# Mutational analysis of a nanobody against a phage head-tail connector protein

The target is a phage head-tail connector protein from Mycoplasma, possibly a single domain of it: MEYGILQPLPPNILGEWLETLKTRLAISGNYQDEILVEYIAIAHRNIWTQYYNLELDEHNIVPAENEWAYDFVTKQGTLHLAALYFSNPTETTETKNTIVDQRMLYKILGNRVFYG

The starting nanobody is: QVQLVESGGGLVQTGGSLRLSCAASGRTDSIKIIGWFRQAPGKEREFVSSIFWSASYGFYANSVKGRFTISRDNAKNTVYLQMNSLKAEDTAVYYCAAAPSYGGNLESPDDVDYWGQGTQVTVSS

A model of the two together, with the target as the first chain:
Amino acid sequence: MEYGILQPLPPNILGEWLETLKTRLAISGNYQDEILVEYIAIAHRNIWTQYYNLELDEHNIVPAENEWAYDFVTKQGTLHLAALYFSNPTETTETKNTIVDQRMLYKILGNRVFYG
Amino acid sequence: QVQLVESGGGLVQTGGSLRLSCAASGRTDSIKIIGWFRQAPGKEREFVSSIFWSASYGFYANSVKGRFTISRDNAKNTVYLQMNSLKAEDTAVYYCAAAPSYGGNLESPDDVDYWGQGTQVTVSS
């Protein structure tokens, strides 16, 4: 099965998601925007590859027109994962919290899986 | 309020390069997205490039991808547009543009809250 290329997040989507993430993390100001933007972008791709189970290569990246690309569920899953990345910059410091957070992520995403 | 002042325009030969600067002053902490539009004679203002004020996340019109690079220096409240491989069709008045919201991607003049006065770029053969 072939999907189109998932484009980089549109600025309005990424900007809105950045502001939402900062609110959740109680971050004021903009000094951390650079790393938060990177975490959102990485987390968004990881939602597709690791939880929606889409195999990553140039020809199998889900297109921006997919109904899940920027919908509420994908937003919540992406921001939860980005928050985890921000809170756990190394695996050694927060292993217990990581396990709990992954269980919440599966609850957020439900049964969204691409079938082979 | 936010004031935007462009500089760096001028006359350049086809294939040449120019670097535009946009210095922002006033309530620059309210800016979310900033970038460039251009207007050729008899045409409407069109999007060229934009970047987040607080992060290196930039976007380009298809006509300038690979030739133009947008960048920022937040210590100087300045955004730059490096224009390489210039063509005659790049001749225009270039306007710095900014908005306090990401909502329109800064891709239409209607999304712009603050305009600069413009700087002329002329590309001659």

The site on the target comprises a loop from Pro8 to Pro10, a helical stretch including Pro11, Asn12, Leu14, Gly15 and Glu19, the loop residue Asn30, and another helical stretch bearing Asp33, Glu34 and Val37. The nanobody approaches mainly through its binding loops CDR2 and CDR3, while its Lys32 (CDR1) and Arg72 (framework) form salt bridges with target Glu19 and Glu34, respectively. Numbering is sequential along each chain and follows no antibody scheme.

All structures and binding changes described here are computed, and none has been confirmed by experiment. Each mutant of the nanobody is made from the best design so far, called the baseline, and compared with it.

1. Mutating tyrosine 57 to isoleucine in CDR2 produces tighter predicted binding. Tyr57 lies against target Leu14 and Val37 and hydrogen-bonds to the backbone of Leu9. Ile57 gives up that bond but keeps the hydrophobic contacts, which suggests that a compact, branched side chain suits this aliphatic patch better. The mutant becomes the baseline.

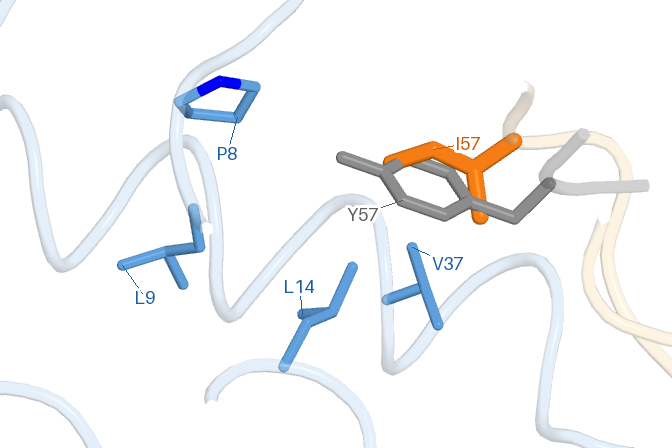
Tyrosine 57 to isoleucine near target Leu9, Leu14 and Val37, with the old side chain gray, the new one orange and target residues blue. The close-ups each come from a single predicted structure, whose polar contacts are dashed; a bond that most other predictions lack is treated as absent in the text.

2. For lysine 32 to arginine, isoleucine 33 to threonine, serine 56 to glycine and tyrosine 102 to tryptophan together, the predicted change in binding is a large decrease. In the baseline these positions meet target Glu19, Pro11, Glu34 and Gly15, respectively. The mutant cannot be placed reliably on the target, and with all three binding loops altered, no single cause can be identified.

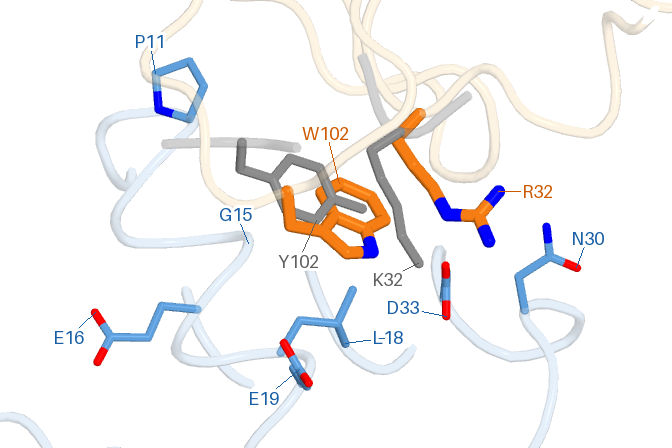
Tyrosine 102 to tryptophan and lysine 32 to arginine, with target Gly15, Glu16 and Glu19.

3. Following serine 56 to asparagine, isoleucine 57 to leucine, tyrosine 102 to tryptophan and glycine 103 to histidine, the complex is predicted to be much less stable. Asn56 loses the backbone hydrogen bond to target Glu34, Leu57 keeps Val37 but loses Leu14, and the nanobody's Ala55 parts from Val37. Trp102 adds target Asn12 to its Gly15 contact, while His103, like the glycine, only grazes Asn12. The loosening of CDR2 plausibly outweighs the added contact.

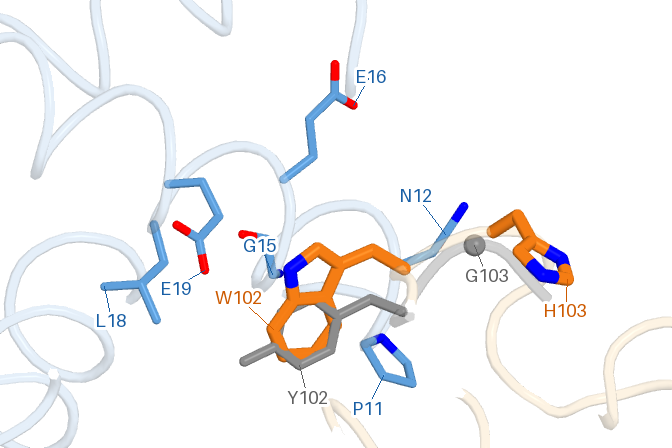
Tyrosine 102 to tryptophan and glycine 103 to histidine, with target Asn12 and Gly15.

4. With phenylalanine 52 changed to tyrosine in CDR2, the modelled grip on the target loosens sharply. Phe52 sits among target Pro11, Leu14, Gly15 and Val37, whereas the mutant finds no dependable binding position. The only addition is a hydroxyl, so this nonpolar surface probably offers it neither room nor a hydrogen-bonding partner.

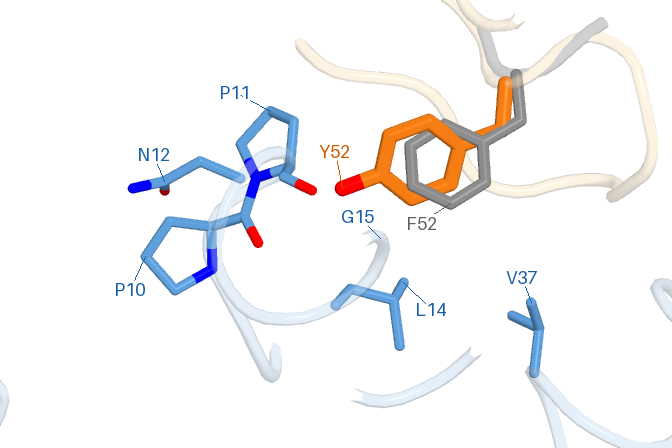
Phenylalanine 52 to tyrosine, laid onto the earlier design's pose, with target Pro11, Leu14, Gly15 and Val37.

5. The mutant combining phenylalanine 52 to tryptophan, isoleucine 57 to valine, leucine 106 to isoleucine and proline 109 to threonine falls far below the baseline in predicted binding. Its placement is uncertain. Phe52 and Ile57 share target Leu14 and Val37, while the two CDR3 positions have no steady contact. Crowding by the larger ring at 52 would agree with mutant 4, but is not isolated here.

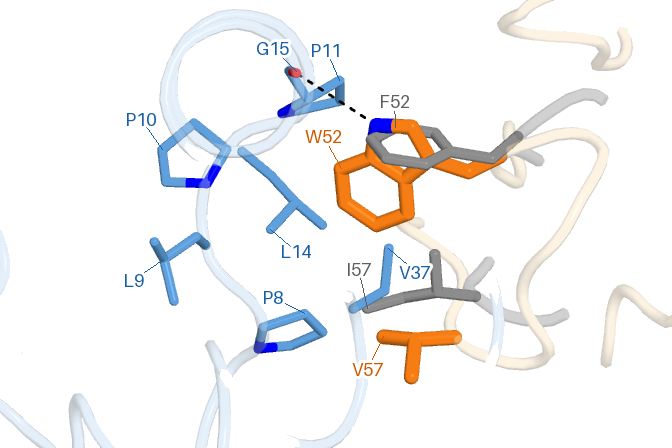
Phenylalanine 52 to tryptophan and isoleucine 57 to valine, with target Pro11, Leu14 and Val37.

6. What asparagine 105 to glycine produces in CDR3 is tighter predicted binding. Asn105 rests on target Pro11 and Asn12 and hydrogen-bonds to the latter's backbone and side chain; Gly105 merely brushes both residues. Elsewhere, the nanobody's Tyr102 gains contact with target Glu19, and its Glu107 with Pro11. A smaller residue may let the loop settle more favorably. This mutant becomes the baseline.

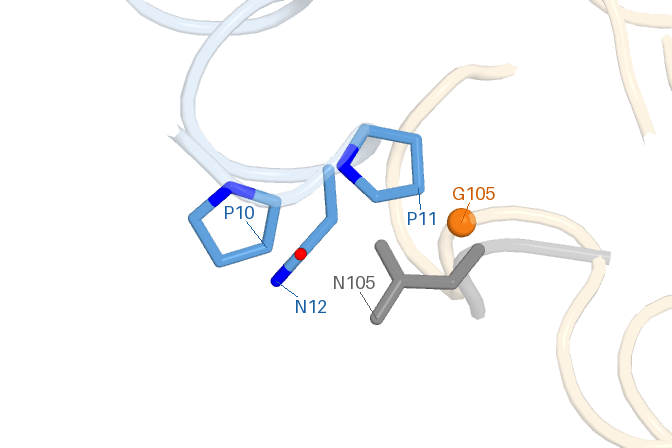
Asparagine 105 to glycine, with target Pro10, Pro11 and Asn12.

7. Predicted binding decreases greatly with phenylalanine 52 to tryptophan, serine 56 to phenylalanine, phenylalanine 59 to glutamine and tyrosine 102 to methionine. No trustworthy arrangement of the complex emerges. The set replaces aromatic rings lying on target Pro11, Leu14, Gly15 and Glu19 and adds bulk beside Glu34, and any of these changes could be responsible.

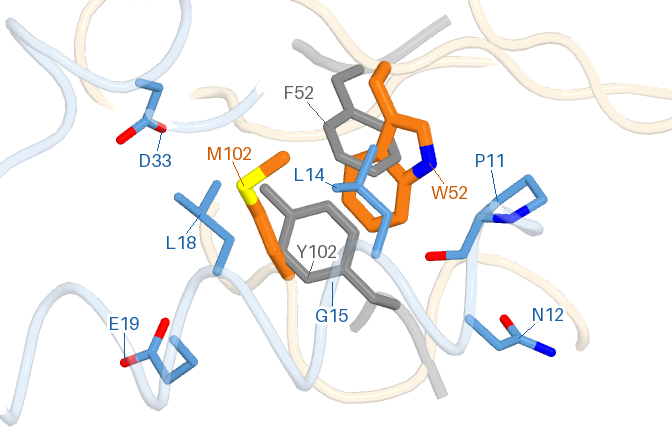
Phenylalanine 52 to tryptophan and tyrosine 102 to methionine, with target Leu14, Gly15 and Glu19.

8. Following isoleucine 33 to leucine, phenylalanine 59 to tyrosine, alanine 99 to serine and glycine 103 to serine, the modelled complex is more stable. In CDR2, Phe59 meets only target Pro11, but Tyr59 extends along Pro8, Leu9, Pro10 and Pro11 and hydrogen-bonds to the Leu9 backbone. In CDR1, Leu33 bears on Pro11, which isoleucine scarcely reaches. Neither new serine contacts the target steadily, and the nanobody's Phe52 and Ala55 lose target Val37 and Asp33, respectively. Better coverage of the proline-rich segment is a likely explanation, though the contributions cannot be separated. All four mutations enter the baseline.

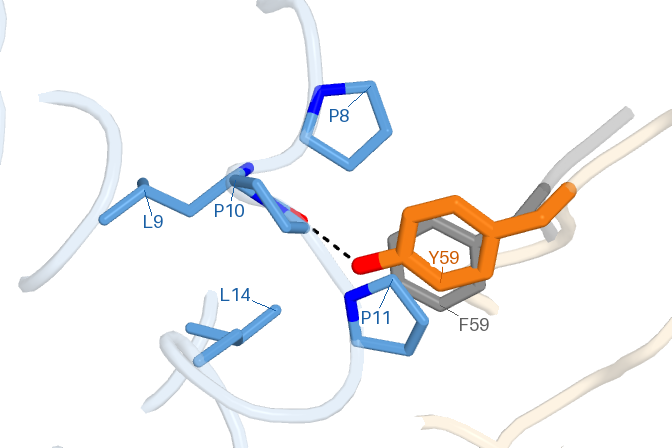
Phenylalanine 59 to tyrosine, with target Pro8, Leu9, Pro10 and Pro11.

9. The predicted grip loosens greatly when tyrosine 102 is changed to glycine. Tyr102 covers target Gly15 and Glu19, and without it the nanobody has no well-defined position. A helical glycine leaves a flat surface that a ring can lie against, so the mutation probably removes useful packing while making CDR3 more flexible.

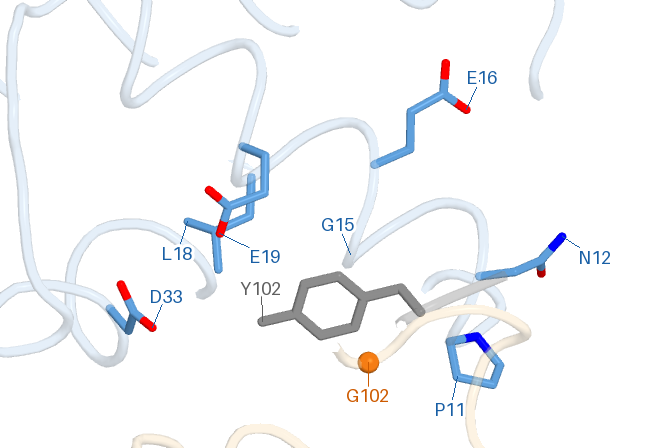
Tyrosine 102 to glycine, with target Gly15 and Glu19.

10. With alanine 55 to glycine, tyrosine 59 to phenylalanine, tyrosine 102 to phenylalanine and glycine 104 to glutamate, the mutant is predicted to underperform the baseline badly. Its binding geometry is unresolved. The set removes a methyl beside target Glu34 and Val37 and both tyrosine hydroxyls, including the one able to bond to Leu9. It also places a negative charge near Asn12, facing an already acidic site. Which change matters most is unknown.

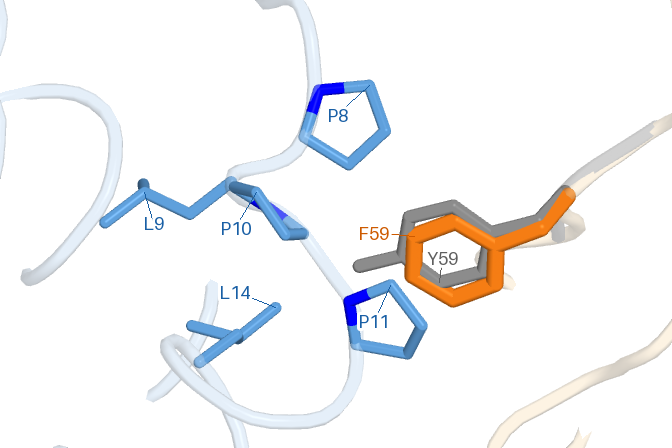
Tyrosine 59 to phenylalanine, laid onto the earlier design's pose, with target Pro8 to Pro11.

11. Glycine 105 to serine leaves predicted binding essentially unaltered. Where glycine is only marginally in contact, Ser105 lies against target Pro11 and restores hydrogen bonding to the backbone and side chain of Asn12. With mutant 6, this suggests that these bonds bring little net benefit and that small size matters more. The baseline keeps glycine.

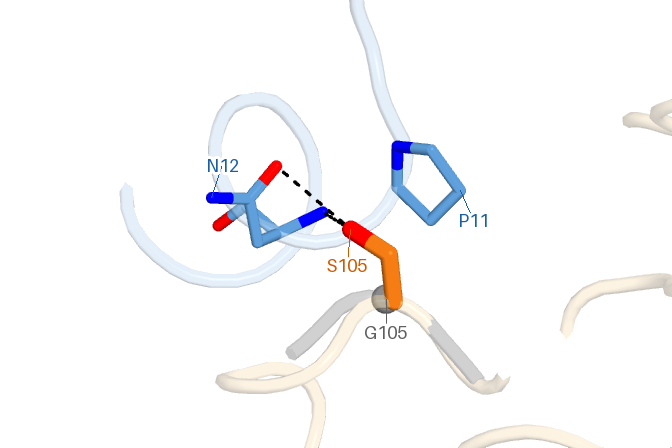
Glycine 105 to serine, with target Pro11 and Asn12.

12. For tyrosine 59 to arginine, the computed change in binding is a steep decrease. Arg59 retains target Pro11 but loses Pro8, Leu9, Pro10 and the backbone hydrogen bond. Proline rings pack well against aromatic faces, and a flexible, charged side chain appears to be a poor substitute on this uncharged segment.

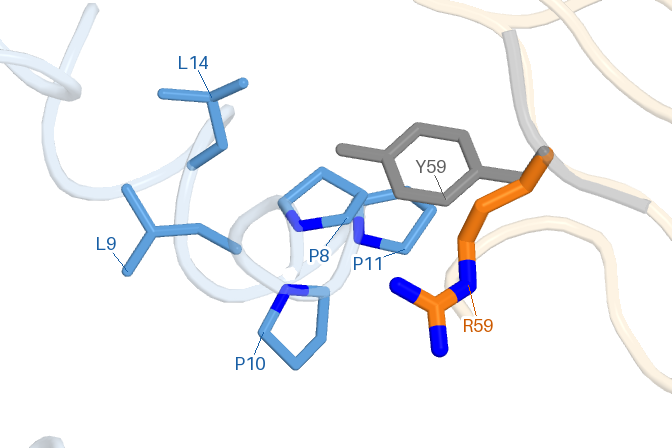
Tyrosine 59 to arginine, with target Pro8, Leu9, Pro10 and Pro11.

13. Following tyrosine 102 to histidine, the complex is predicted to be less stable. His102 still lies over target Gly15 but no longer reaches Glu19. The decline is milder than with glycine, consistent with a smaller ring preserving part of the packing that tyrosine provides.

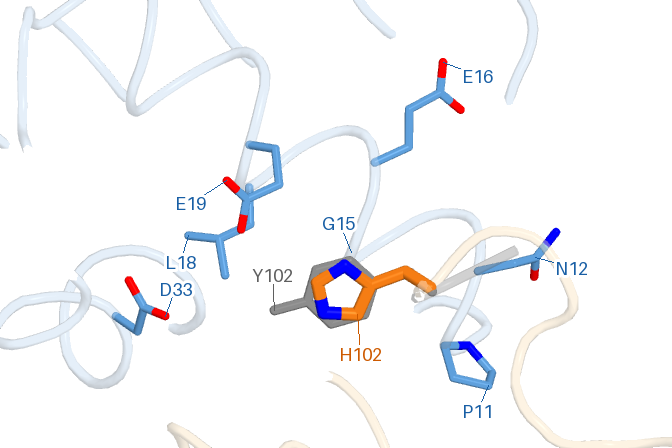
Tyrosine 102 to histidine, with target Gly15 and Glu19.

14. The modelled grip of the leucine 33 to asparagine mutant is far looser. Leu33 presses against target Pro11, whereas the mutant cannot be positioned with any certainty. The two side chains are similar in shape, so the likely difficulty is a polar amide set against a nonpolar ring, although an effect on CDR1 conformation is also possible.

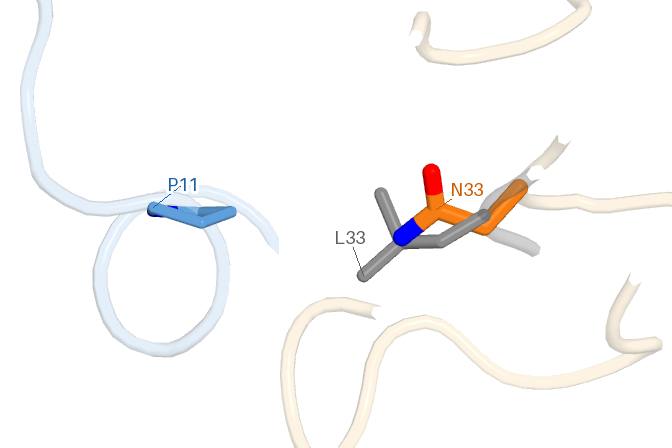
Leucine 33 to asparagine, with target Pro11.

15. Glycine 105 to tryptophan stands well below the baseline in predicted binding. Glycine only skims target Pro11 and Asn12. Trp105 makes firm contact with Pro11, but the nanobody's Leu33 loses its own contact there. The bulky ring seems to displace an existing interaction, in keeping with a preference for small residues at 105.

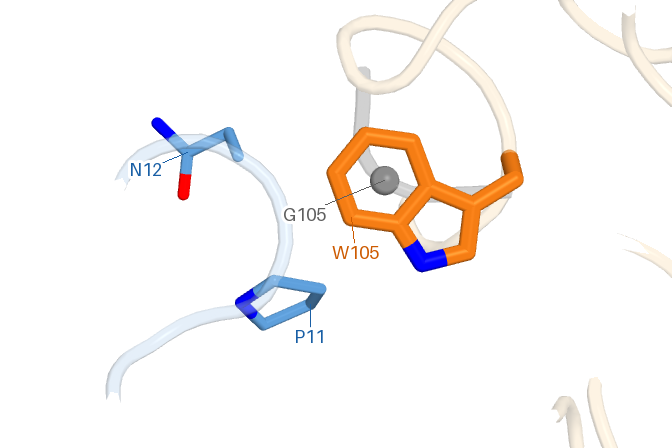
Glycine 105 to tryptophan, with the old binder laid onto the new pose, beside target Pro11 and Asn12.

16. Phenylalanine 52 to valine produces much weaker predicted binding. Val52 hardly reaches target Pro11, Leu14 and Gly15, which phenylalanine covers. The losses spread along CDR2: Ala55 and the backbone of Ser56 release target Glu34, and Ile57 releases Leu14. Since both valine and tyrosine fare poorly, Phe52 appears to be a closely fitted anchor for the loop.

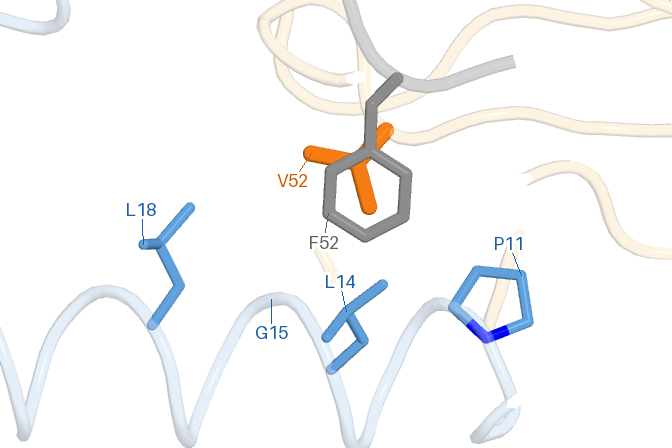
Phenylalanine 52 to valine, with target Pro11, Leu14 and Gly15.

17. For tyrosine 59 to isoleucine, the predicted change in binding is a large decrease. Like arginine, Ile59 keeps only target Pro11, giving up Pro8 to Pro10 and the hydrogen bond to Leu9. Hydrophobicity alone thus seems insufficient, and the position probably needs tyrosine's flat ring and terminal hydroxyl.

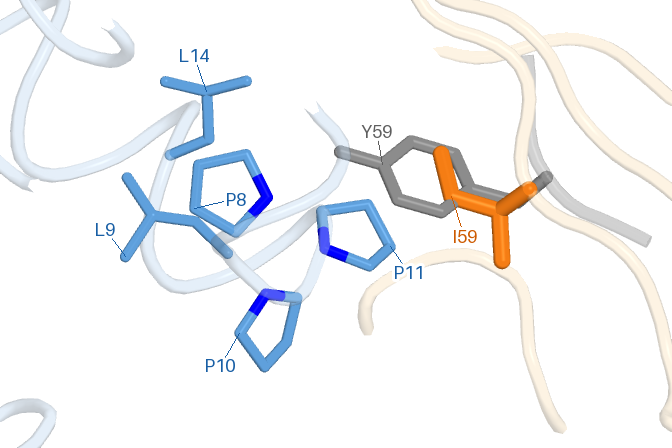
Tyrosine 59 to isoleucine, with target Pro8, Leu9, Pro10 and Pro11.

The best design overall is mutant 8, which carries Leu33, Ile57, Tyr59, Ser99, Ser103 and Gly105. Its interface is modelled with confidence, and it is predicted to bind far better than the starting nanobody.

Its sequence is: QVQLVESGGGLVQTGGSLRLSCAASGRTDSIKLIGWFRQAPGKEREFVSSIFWSASIGYYANSVKGRFTISRDNAKNTVYLQMNSLKAEDTAVYYCAASPSYSGGLESPDDVDYWGQGTQVTVSS

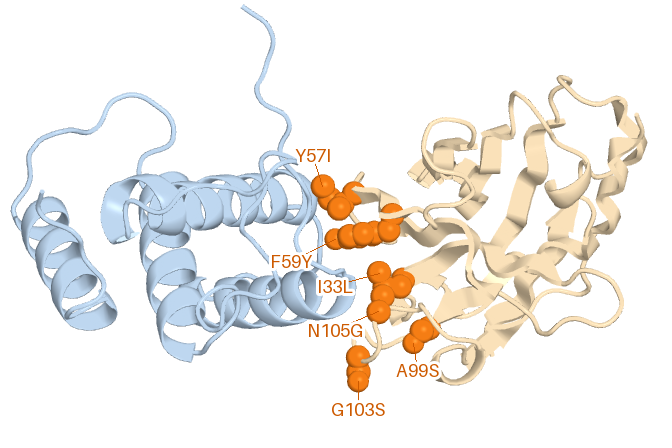
The final complex, with the target pale blue, the nanobody pale orange and side chains that differ from the start as orange spheres.

Taken together, the predictions favor a binder that closely covers the nonpolar surface around target Pro11 and Leu14. On the nanobody, this means phenylalanine at 52, isoleucine at 57 against Leu14 and Val37, and a hydrophobic residue such as leucine at 33 against Pro11. Tyrosine is favored at 59, where it follows the proline-rich segment and bonds to its backbone, and at 102, where it spans Gly15 and Glu19.

Around this core, the nanobody's Lys32 and Arg72 pair with target Glu19 and Glu34, Ser54 hydrogen-bonds to Asp33, Ala55 lies against Glu34 and Val37, and the Ser56 backbone bonds to Glu34. These contacts persist in the best design, although none of these residues is mutated alone.

The predictions favor keeping position 105 small, as glycine or serine, and argue against enlarging or shrinking Phe52, making position 33 polar, replacing Tyr59 with a nonaromatic residue, or shortening Tyr102. At this site, an added hydrogen bond or contact is not expected to help if it comes at the expense of the surrounding packing.